Changing a minibinder against the flagellar protein FliS

The target is flagellar protein FliS from the Bacillus cereus group.

Target sequence: MNANYYGTTGYASFEPKQIVIKFMRKIILNNKNAIKYLENNDIEEYVLRLNNSIHILEELDLMLNRDTENPTVDRVSLHYQWMIEVFESIVDKTDDMEFCLEQIKMTEPVINDLLEGFSEMRD

Starting binder: MKITDEQKERFRAAIAAGSKAEVEAVIEEIAVANGEDPIDVLLALKTHLRKTDPELYRAGSRQFNN

In silico complex, binder last:
Amino acid sequence: MNANYYGTTGYASFEPKQIVIKFMRKIILNNKNAIKYLENNDIEEYVLRLNNSIHILEELDLMLNRDTENPTVDRVSLHYQWMIEVFESIVDKTDDMEFCLEQIKMTEPVINDLLEGFSEMRD
Amino acid sequence: MKITDEQKERFRAAIAAGSKAEVEAVIEEIAVANGEDPIDVLLALKTHLRKTDPELYRAGSRQFNN
């Protein structure tokens, strides 16, 4: 399997692991853009990026396979729910920029750890 | 972004058939036509499917989550 074959199999990147990875990478990009928009006082775009991340996290949670009892699934779901709560809490608190930036940055190690874990997962 | 009823049905049918190729084809068609990120297209299509055919949504999500 060729490392460039996302490029040739990129149209076929809807395998479950790849979807999860792409969703997580989108959240990371949304965080980066939300920080930039907030710093530039572009509140409309800031809200759009956070709401996009919330919707992605809700989908990721719905995609989890709960057909068998698996403590790892439960733990991942709790991380998704925690990030949703963080993002929901700061969508309407743009008057406190330092708090919003701190909260966004607090999610970064969690999403990076999740992304790393899924990237190493075997299907 | 604008997704037609025909495109939504193509997505639903592709999921029902388990056809990864057709899922990808409909997503790419919509993404190109709208200048949108394919991931946002997928998110929108899954949201519509969940609302209109929740049993298939759950079955199709396990296929992708396999």

Every structure and binding outcome described here is a computed prediction, not a measurement.

The first mutant of the binder combines I15→V and D40→N. I15, in helix 1, has no lasting contact with the target, while D40, in helix 3, forms a salt bridge with target K26 and a hydrogen bond with target N52. The mutant ranks far lower than the starting design and has no reliable binding pose. Asparagine lacks aspartate's charge, so losing the salt bridge is a plausible cause.

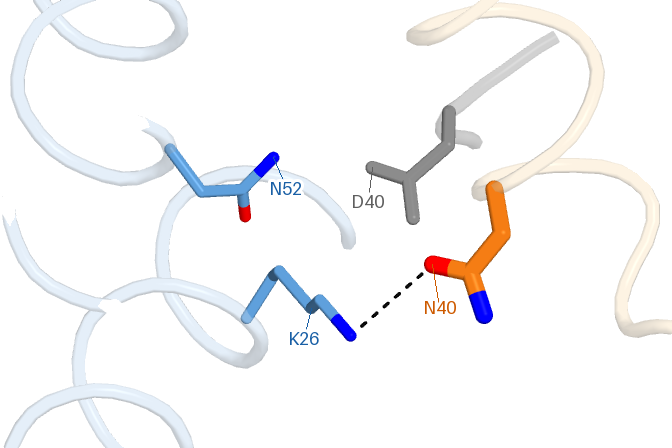
Binder change D40→N, with the old side chain in gray, the new one in orange and target K26 and N52 in blue. The close-ups each come from a single predicted structure, whose polar contacts are dashed; some don't hold up in repeat predictions, and the text doesn't count them.

The next mutant carries E24→Y, D37→E and I39→R. E24, in helix 2, lies against target Y11, A12 and F14; loop residue D37 pairs with target K26; and I39, in helix 3, rests on target K22 and F23. Computed binding goes down sharply, and no placement is convincing. An arginine near the target's lysines may be repelled, though any of the changes could be responsible.

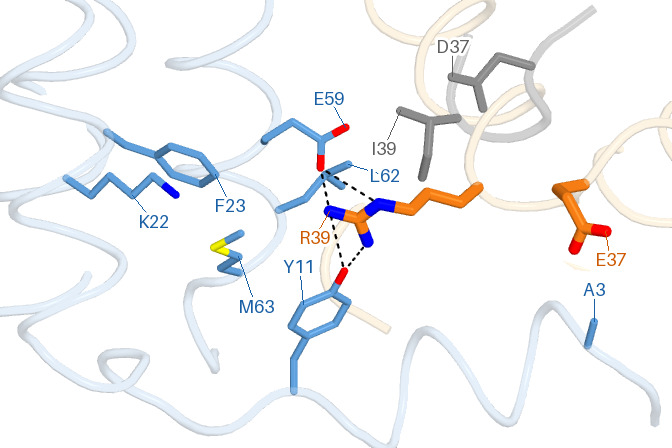
I39→R and D37→E, with target residues including K22 and F23.

R50→L and N66→L replace a helix 3 arginine that touches target L62 and a terminal asparagine that grazes target P16 and D123. Together they are predicted to be very harmful. The model cannot place this binder with confidence, leaving the reason unclear.

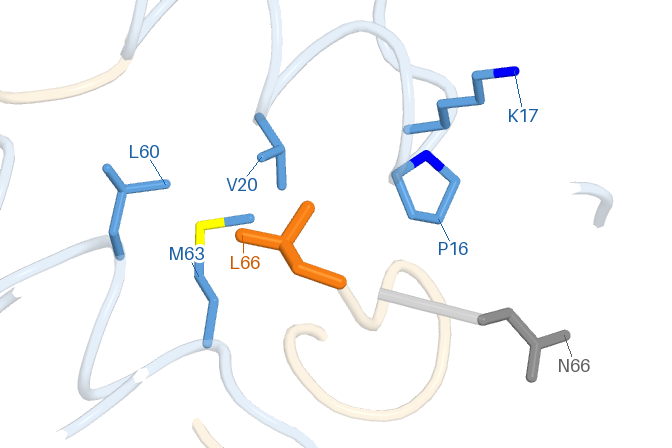
N66→L overlaid on the earlier pose, near target P16, K17 and V20.

E24→D comes next, with K46→L. Besides its side-chain contacts, E24 hydrogen-bonds to the backbone of target A12. K46, in helix 3, forms a salt bridge with target E59 and touches target M63. This mutant ranks higher and becomes the working design. In a shifted pose, D24 hydrogen-bonds to target S13 and L46 meets target F23, while binder T47 and R50 make polar contacts with target E59. Leucine probably suits the aromatic ring, and its neighbors may make up for the lost lysine, but the two changes share the credit.

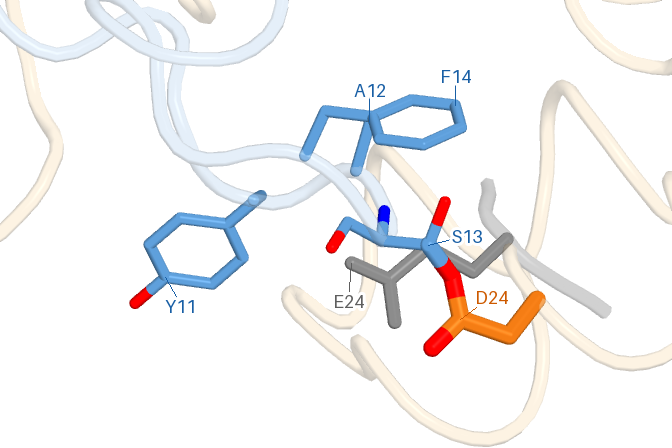
E24→D beside target Y11, A12, S13 and F14.

K20→Y and I39→W introduce aromatic side chains. K20, in helix 2, touches target A12, and I39 now spans target K22, F23 and K26. The result is expected to be a much weaker binder than the working design. Y20 moves to target P16, and W39 keeps only target K22. Tryptophan may be too bulky to settle beside F23.

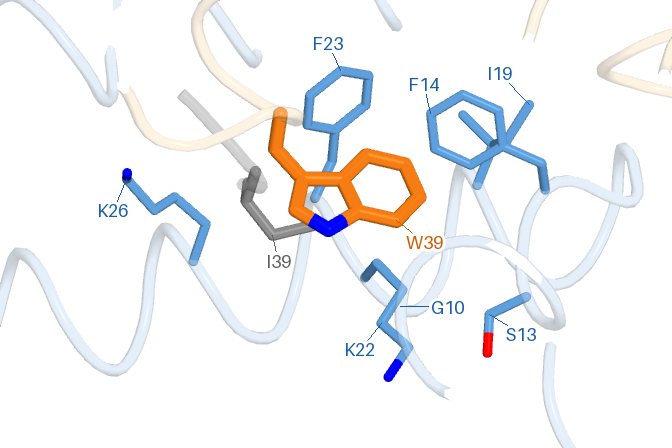
I39→W with target residues including K22, F23 and K26.

The binder next receives L43→M and N65→T. L43, in helix 3, nestles among target F23, H55, I56 and E59, whereas the binder's N65, in the tail, has no consistent partner. The pair ranks much worse. T65 reaches the target's N65, but M43 retains only target H55 and I56, suggesting that unbranched methionine fills this site less well than leucine.

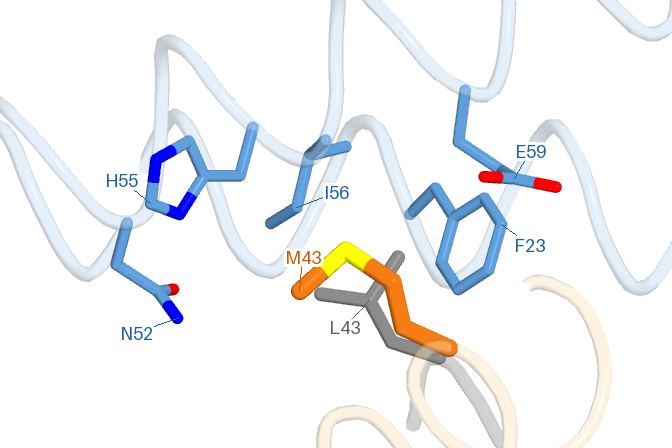
L43→M among target F23, N52, H55, I56 and E59.

L46→I and T47→L alter neighbors in helix 3. L46 leans on target F23, and T47 hydrogen-bonds to target H55 and E59. Computed binding falls steeply. I46 touches target E59 instead of F23, L47 touches H55 without hydrogen bonding, and binder D40 loses its bond to target N52. The changes seem to unseat the helix.

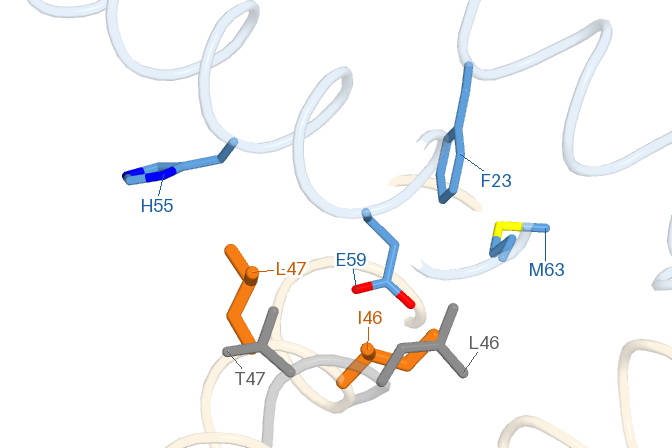
T47→L and L46→I near target F23, H55, E59 and M63.

L43→I, L46→I and R50→F change both leucines that meet target F23, along with the arginine paired with target E59. This mutant ranks far lower, with no dependable pose. Isoleucine branches closer to the backbone than leucine and may fit poorly, while phenylalanine cannot form a salt bridge.

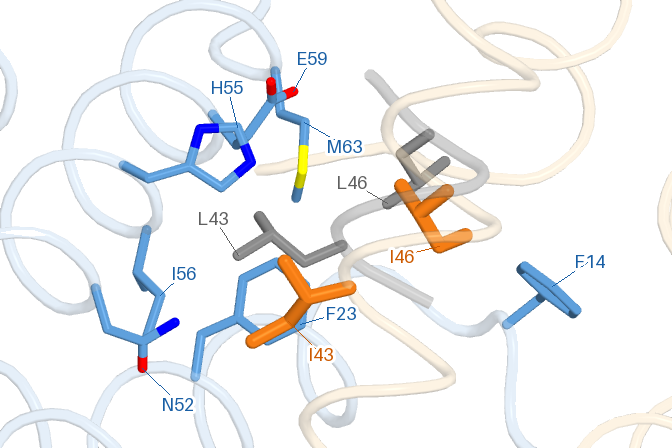
L43→I and L46→I with target residues including F23, H55 and I56.

D40→E lengthens the acid that engages target K26 and N52, and G60→N replaces a helix 4 glycine that brushes target T8 and T9. The combination ranks worse. E40 keeps both polar interactions in a shifted pose, and N60 finds no regular partner. The contacts offer little explanation for the decline.

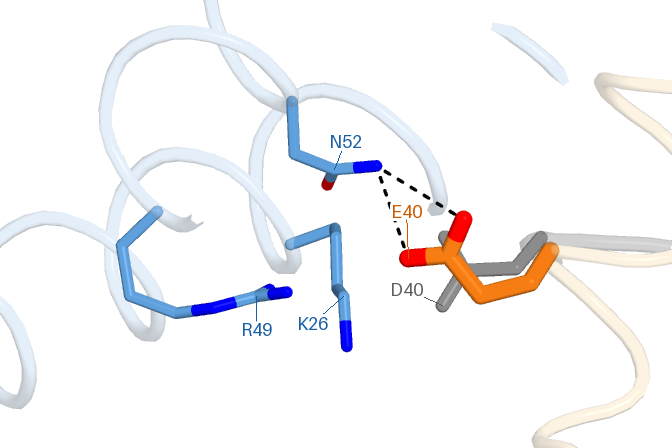
D40→E beside target K26, R49 and N52.

K20→L and L43→V change the residue touching target A12 and the leucine lodged between target F23 and I56. A much weaker binder is expected. L20 only skims the target, and V43 keeps target F23 but loses H55, I56 and E59. Valine is probably too short to span the site.

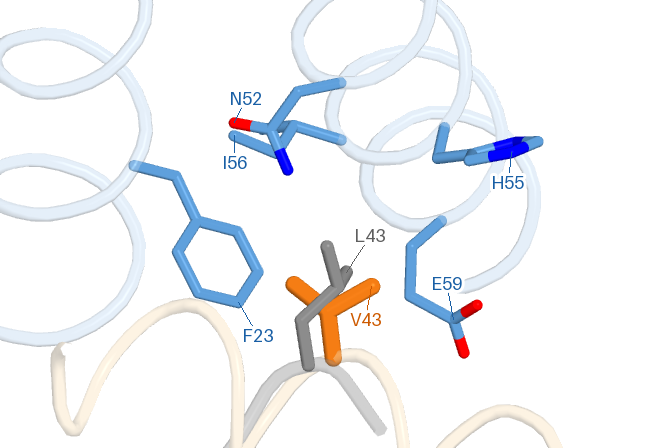
L43→V facing target F23, N52, H55, I56 and E59.

Another mutant joins G18→W, I39→M and Y57→R. Loop residue G18 makes no lasting contact, I39 touches target K22, F23 and K26, and Y57, in helix 4, hydrogen-bonds to target E59. Computed binding goes down. W18 finds no partner, M39 loses target K26, and R57 forms a salt bridge with target E59. The new charge pair is not enough to improve this combination.

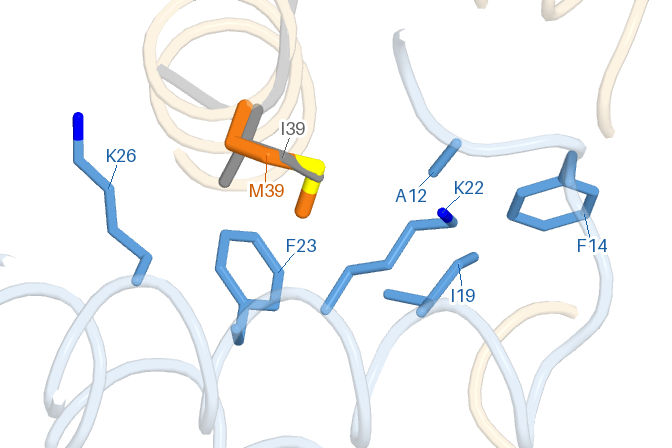
I39→M with target residues including K22, F23 and K26.

In the binder's tail, Q63→A and F64→Y replace a glutamine with no settled contact and a phenylalanine lying against target T8 and G10. The changes are predicted to be harmless, with the ranking about level. A63 stays free, while Y64 touches target G10, A12 and S13 and hydrogen-bonds to the S13 backbone. One set of contacts apparently substitutes for another, and the working design is retained.

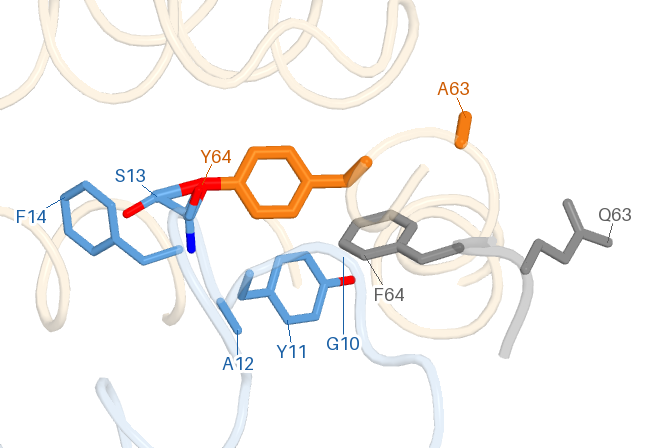
F64→Y and Q63→A near target G10 through F14, with the old binder overlaid on the new pose.

I39→M returns with R62→E and F64→W. I39 sits by target F23 and K26, tail residue R62 forms a salt bridge with target D67, and F64 lies by target T8 and G10. The mutant ranks about the same and is not adopted. M39 again loses target K26, and E62 puts a like charge near target D67, but W64 reaches target F14, P16, I19 and M63. Burying the large ring may offset those costs.

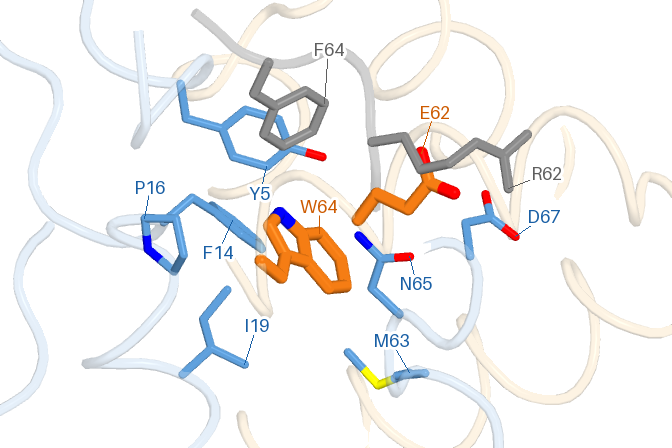
F64→W and R62→E near target F14, P16, I19, M63 and D67, with the old binder overlaid on the new pose.

D40→V and N66→Q change the partner of target K26 and N52 and the now unengaged last residue. They are predicted to be very harmful. V40 only grazes target N52, and Q66 stays free. Both mutants lacking a charge at position 40 fare badly, which suggests that the salt bridge matters.

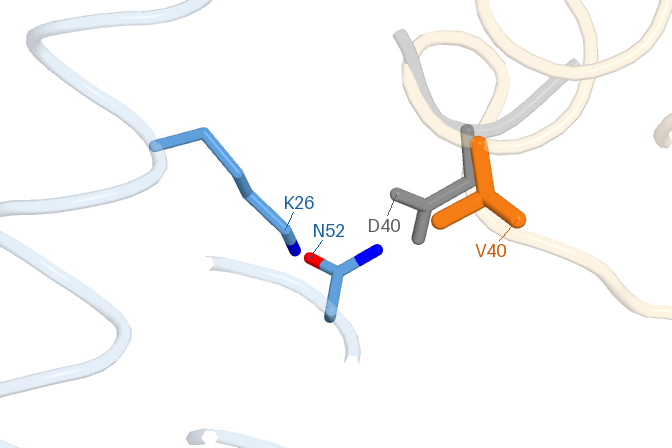
D40→V beside target K26 and N52.

I15→V is now paired with I39→T. I15 lightly touches target Y11, and I39 covers target K22, F23 and K26. Computed binding goes up, and this becomes the working design. As the pose adjusts, V15 meets target F14, while T39 keeps target F23 and K26. Smaller side chains may let the binder settle better, though neither change is tested alone. The result also points to D40→N as the likelier problem in the first mutant.

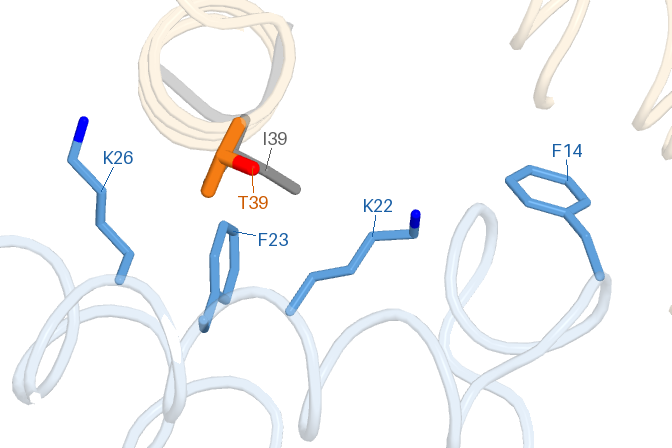
I39→T near target F14, K22, F23 and K26.

L43→T and L46→I replace the leucines of helix 3, both of which now touch target F23 and E59. The mutant ranks much worse. T43 keeps only target H55, and I46 only target E59. Neither now covers F23, a likely reason for the drop.

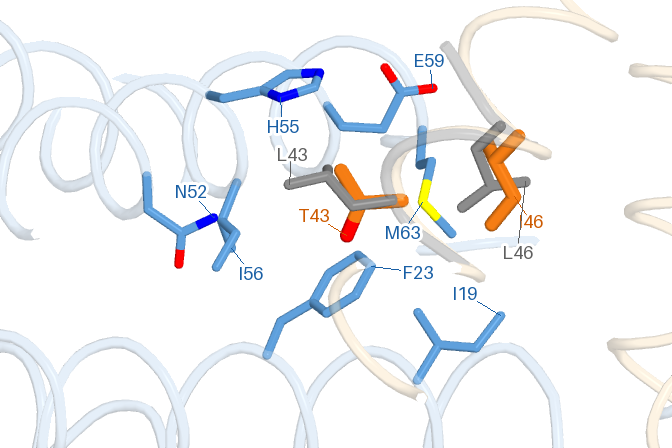
L43→T and L46→I with target residues including F23, H55 and E59.

T47→K, G60→M and S61→T follow. T47 hydrogen-bonds to target H55 and E59. In helix 4, G60 makes a backbone hydrogen bond with target T8, and S61 brushes target T8 and N65. This mutant is expected to be a stronger binder and is carried forward as the working design. K47 makes only glancing contact, but M60 rests on target F14 and I19, and T61 on target M63. The tail also moves: binder Q63 bonds to the backbone of target N65, and binder F64 settles among target L64, T72, V73, V76 and F118. The added hydrophobic burial plausibly outweighs the lost hydrogen bonds.

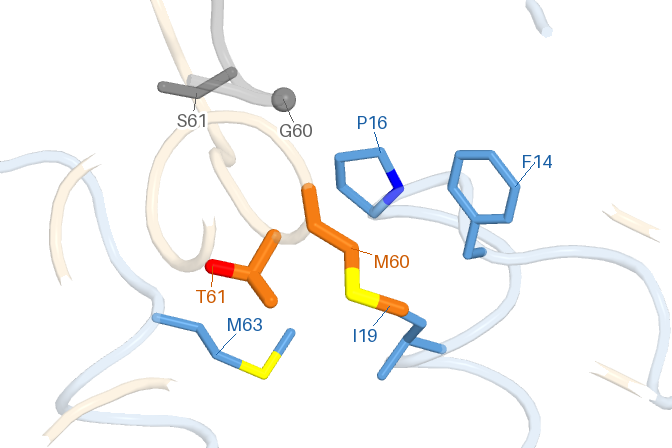
G60→M and S61→T near target F14, P16, I19 and M63, with the old binder overlaid on the new pose.

L46→I and Y57→F alter the leucine on target F23 and remove the hydroxyl bonded to target E59. The mutant ranks lower. I46 touches target F23, E59 and M63, and F57 touches target L62 and M63, but binder M60 loses target I19 and binder Q63 loses its backbone bond. The local gains seem to come at the expense of the fit farther along the chain.

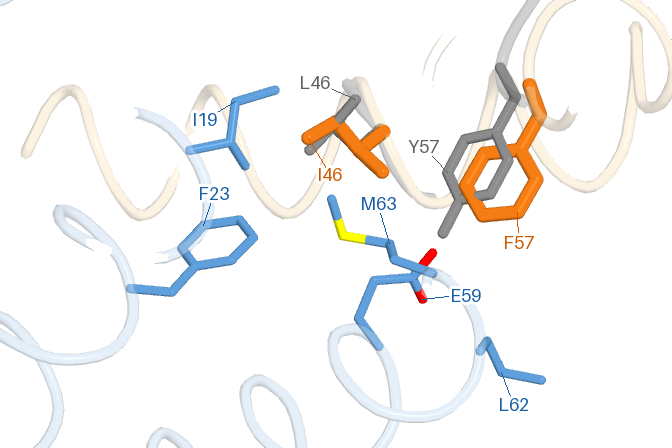
L46→I and Y57→F near target I19, F23, E59, L62 and M63.

K47→R, Q63→Y and F64→L are made together. K47 grazes target H55 and E59, Q63 touches target V20, L64 and F118 and bonds to the target's N65 backbone, and F64 fills the hydrophobic site around target V73 and V76. Computed binding drops sharply. R47 and Y63 make only faint contacts, and binder L64 moves to target P16 and V20. The likely cost is the tail's departure from its site.

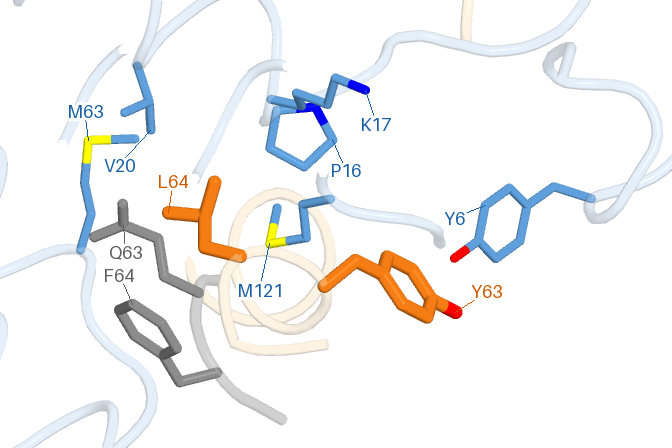
F64→L and Q63→Y near target P16, V20 and M63, with the old binder overlaid on the new pose.

The best design overall carries I15→V, E24→D, I39→T, K46→L, T47→K, G60→M and S61→T. It ranks far higher than the starting binder, and its interface is predicted with confidence.

Final binder: MKITDEQKERFRAAVAAGSKAEVDAVIEEIAVANGEDPTDVLLALLKHLRKTDPELYRAMTRQFNN

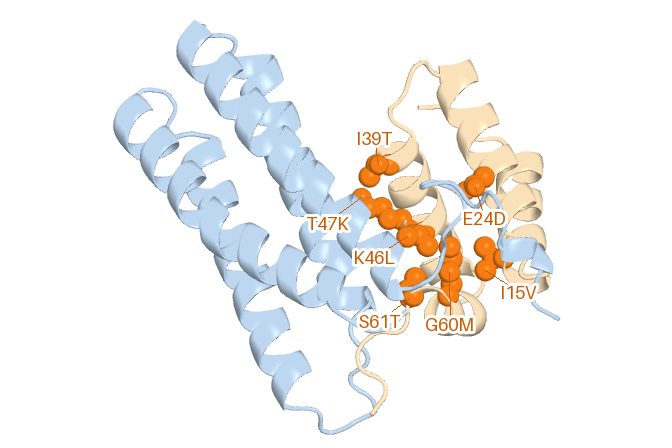
The final complex, with the target in pale blue, the binder in pale orange and side chains that differ from the start as orange spheres.

Against FliS, the predictions favor a helix 3 with leucines at binder positions 43 and 46 covering target F23, and L43 also reaching target H55, I56 and E59. Beside them, they favor aspartate at binder position 40 for target K26 and N52, supported by binder D37, and a compact residue such as threonine at 39. Binder R50 and Y57 supply polar partners for target E59. Farther along, the preferred arrangement has binder M60 on target F14 and I19, binder T61 on target M63, binder Q63 along the target's backbone, and the ring of binder F64 among target V73, V76 and F118.

Because the changes come in groups, these preferences are inferences. The predictions argue against replacing the binder's L43, putting isoleucine at 46, removing the charge at 40 or 50, placing tryptophan or arginine at 39, and disturbing Q63 and F64 once the tail is seated.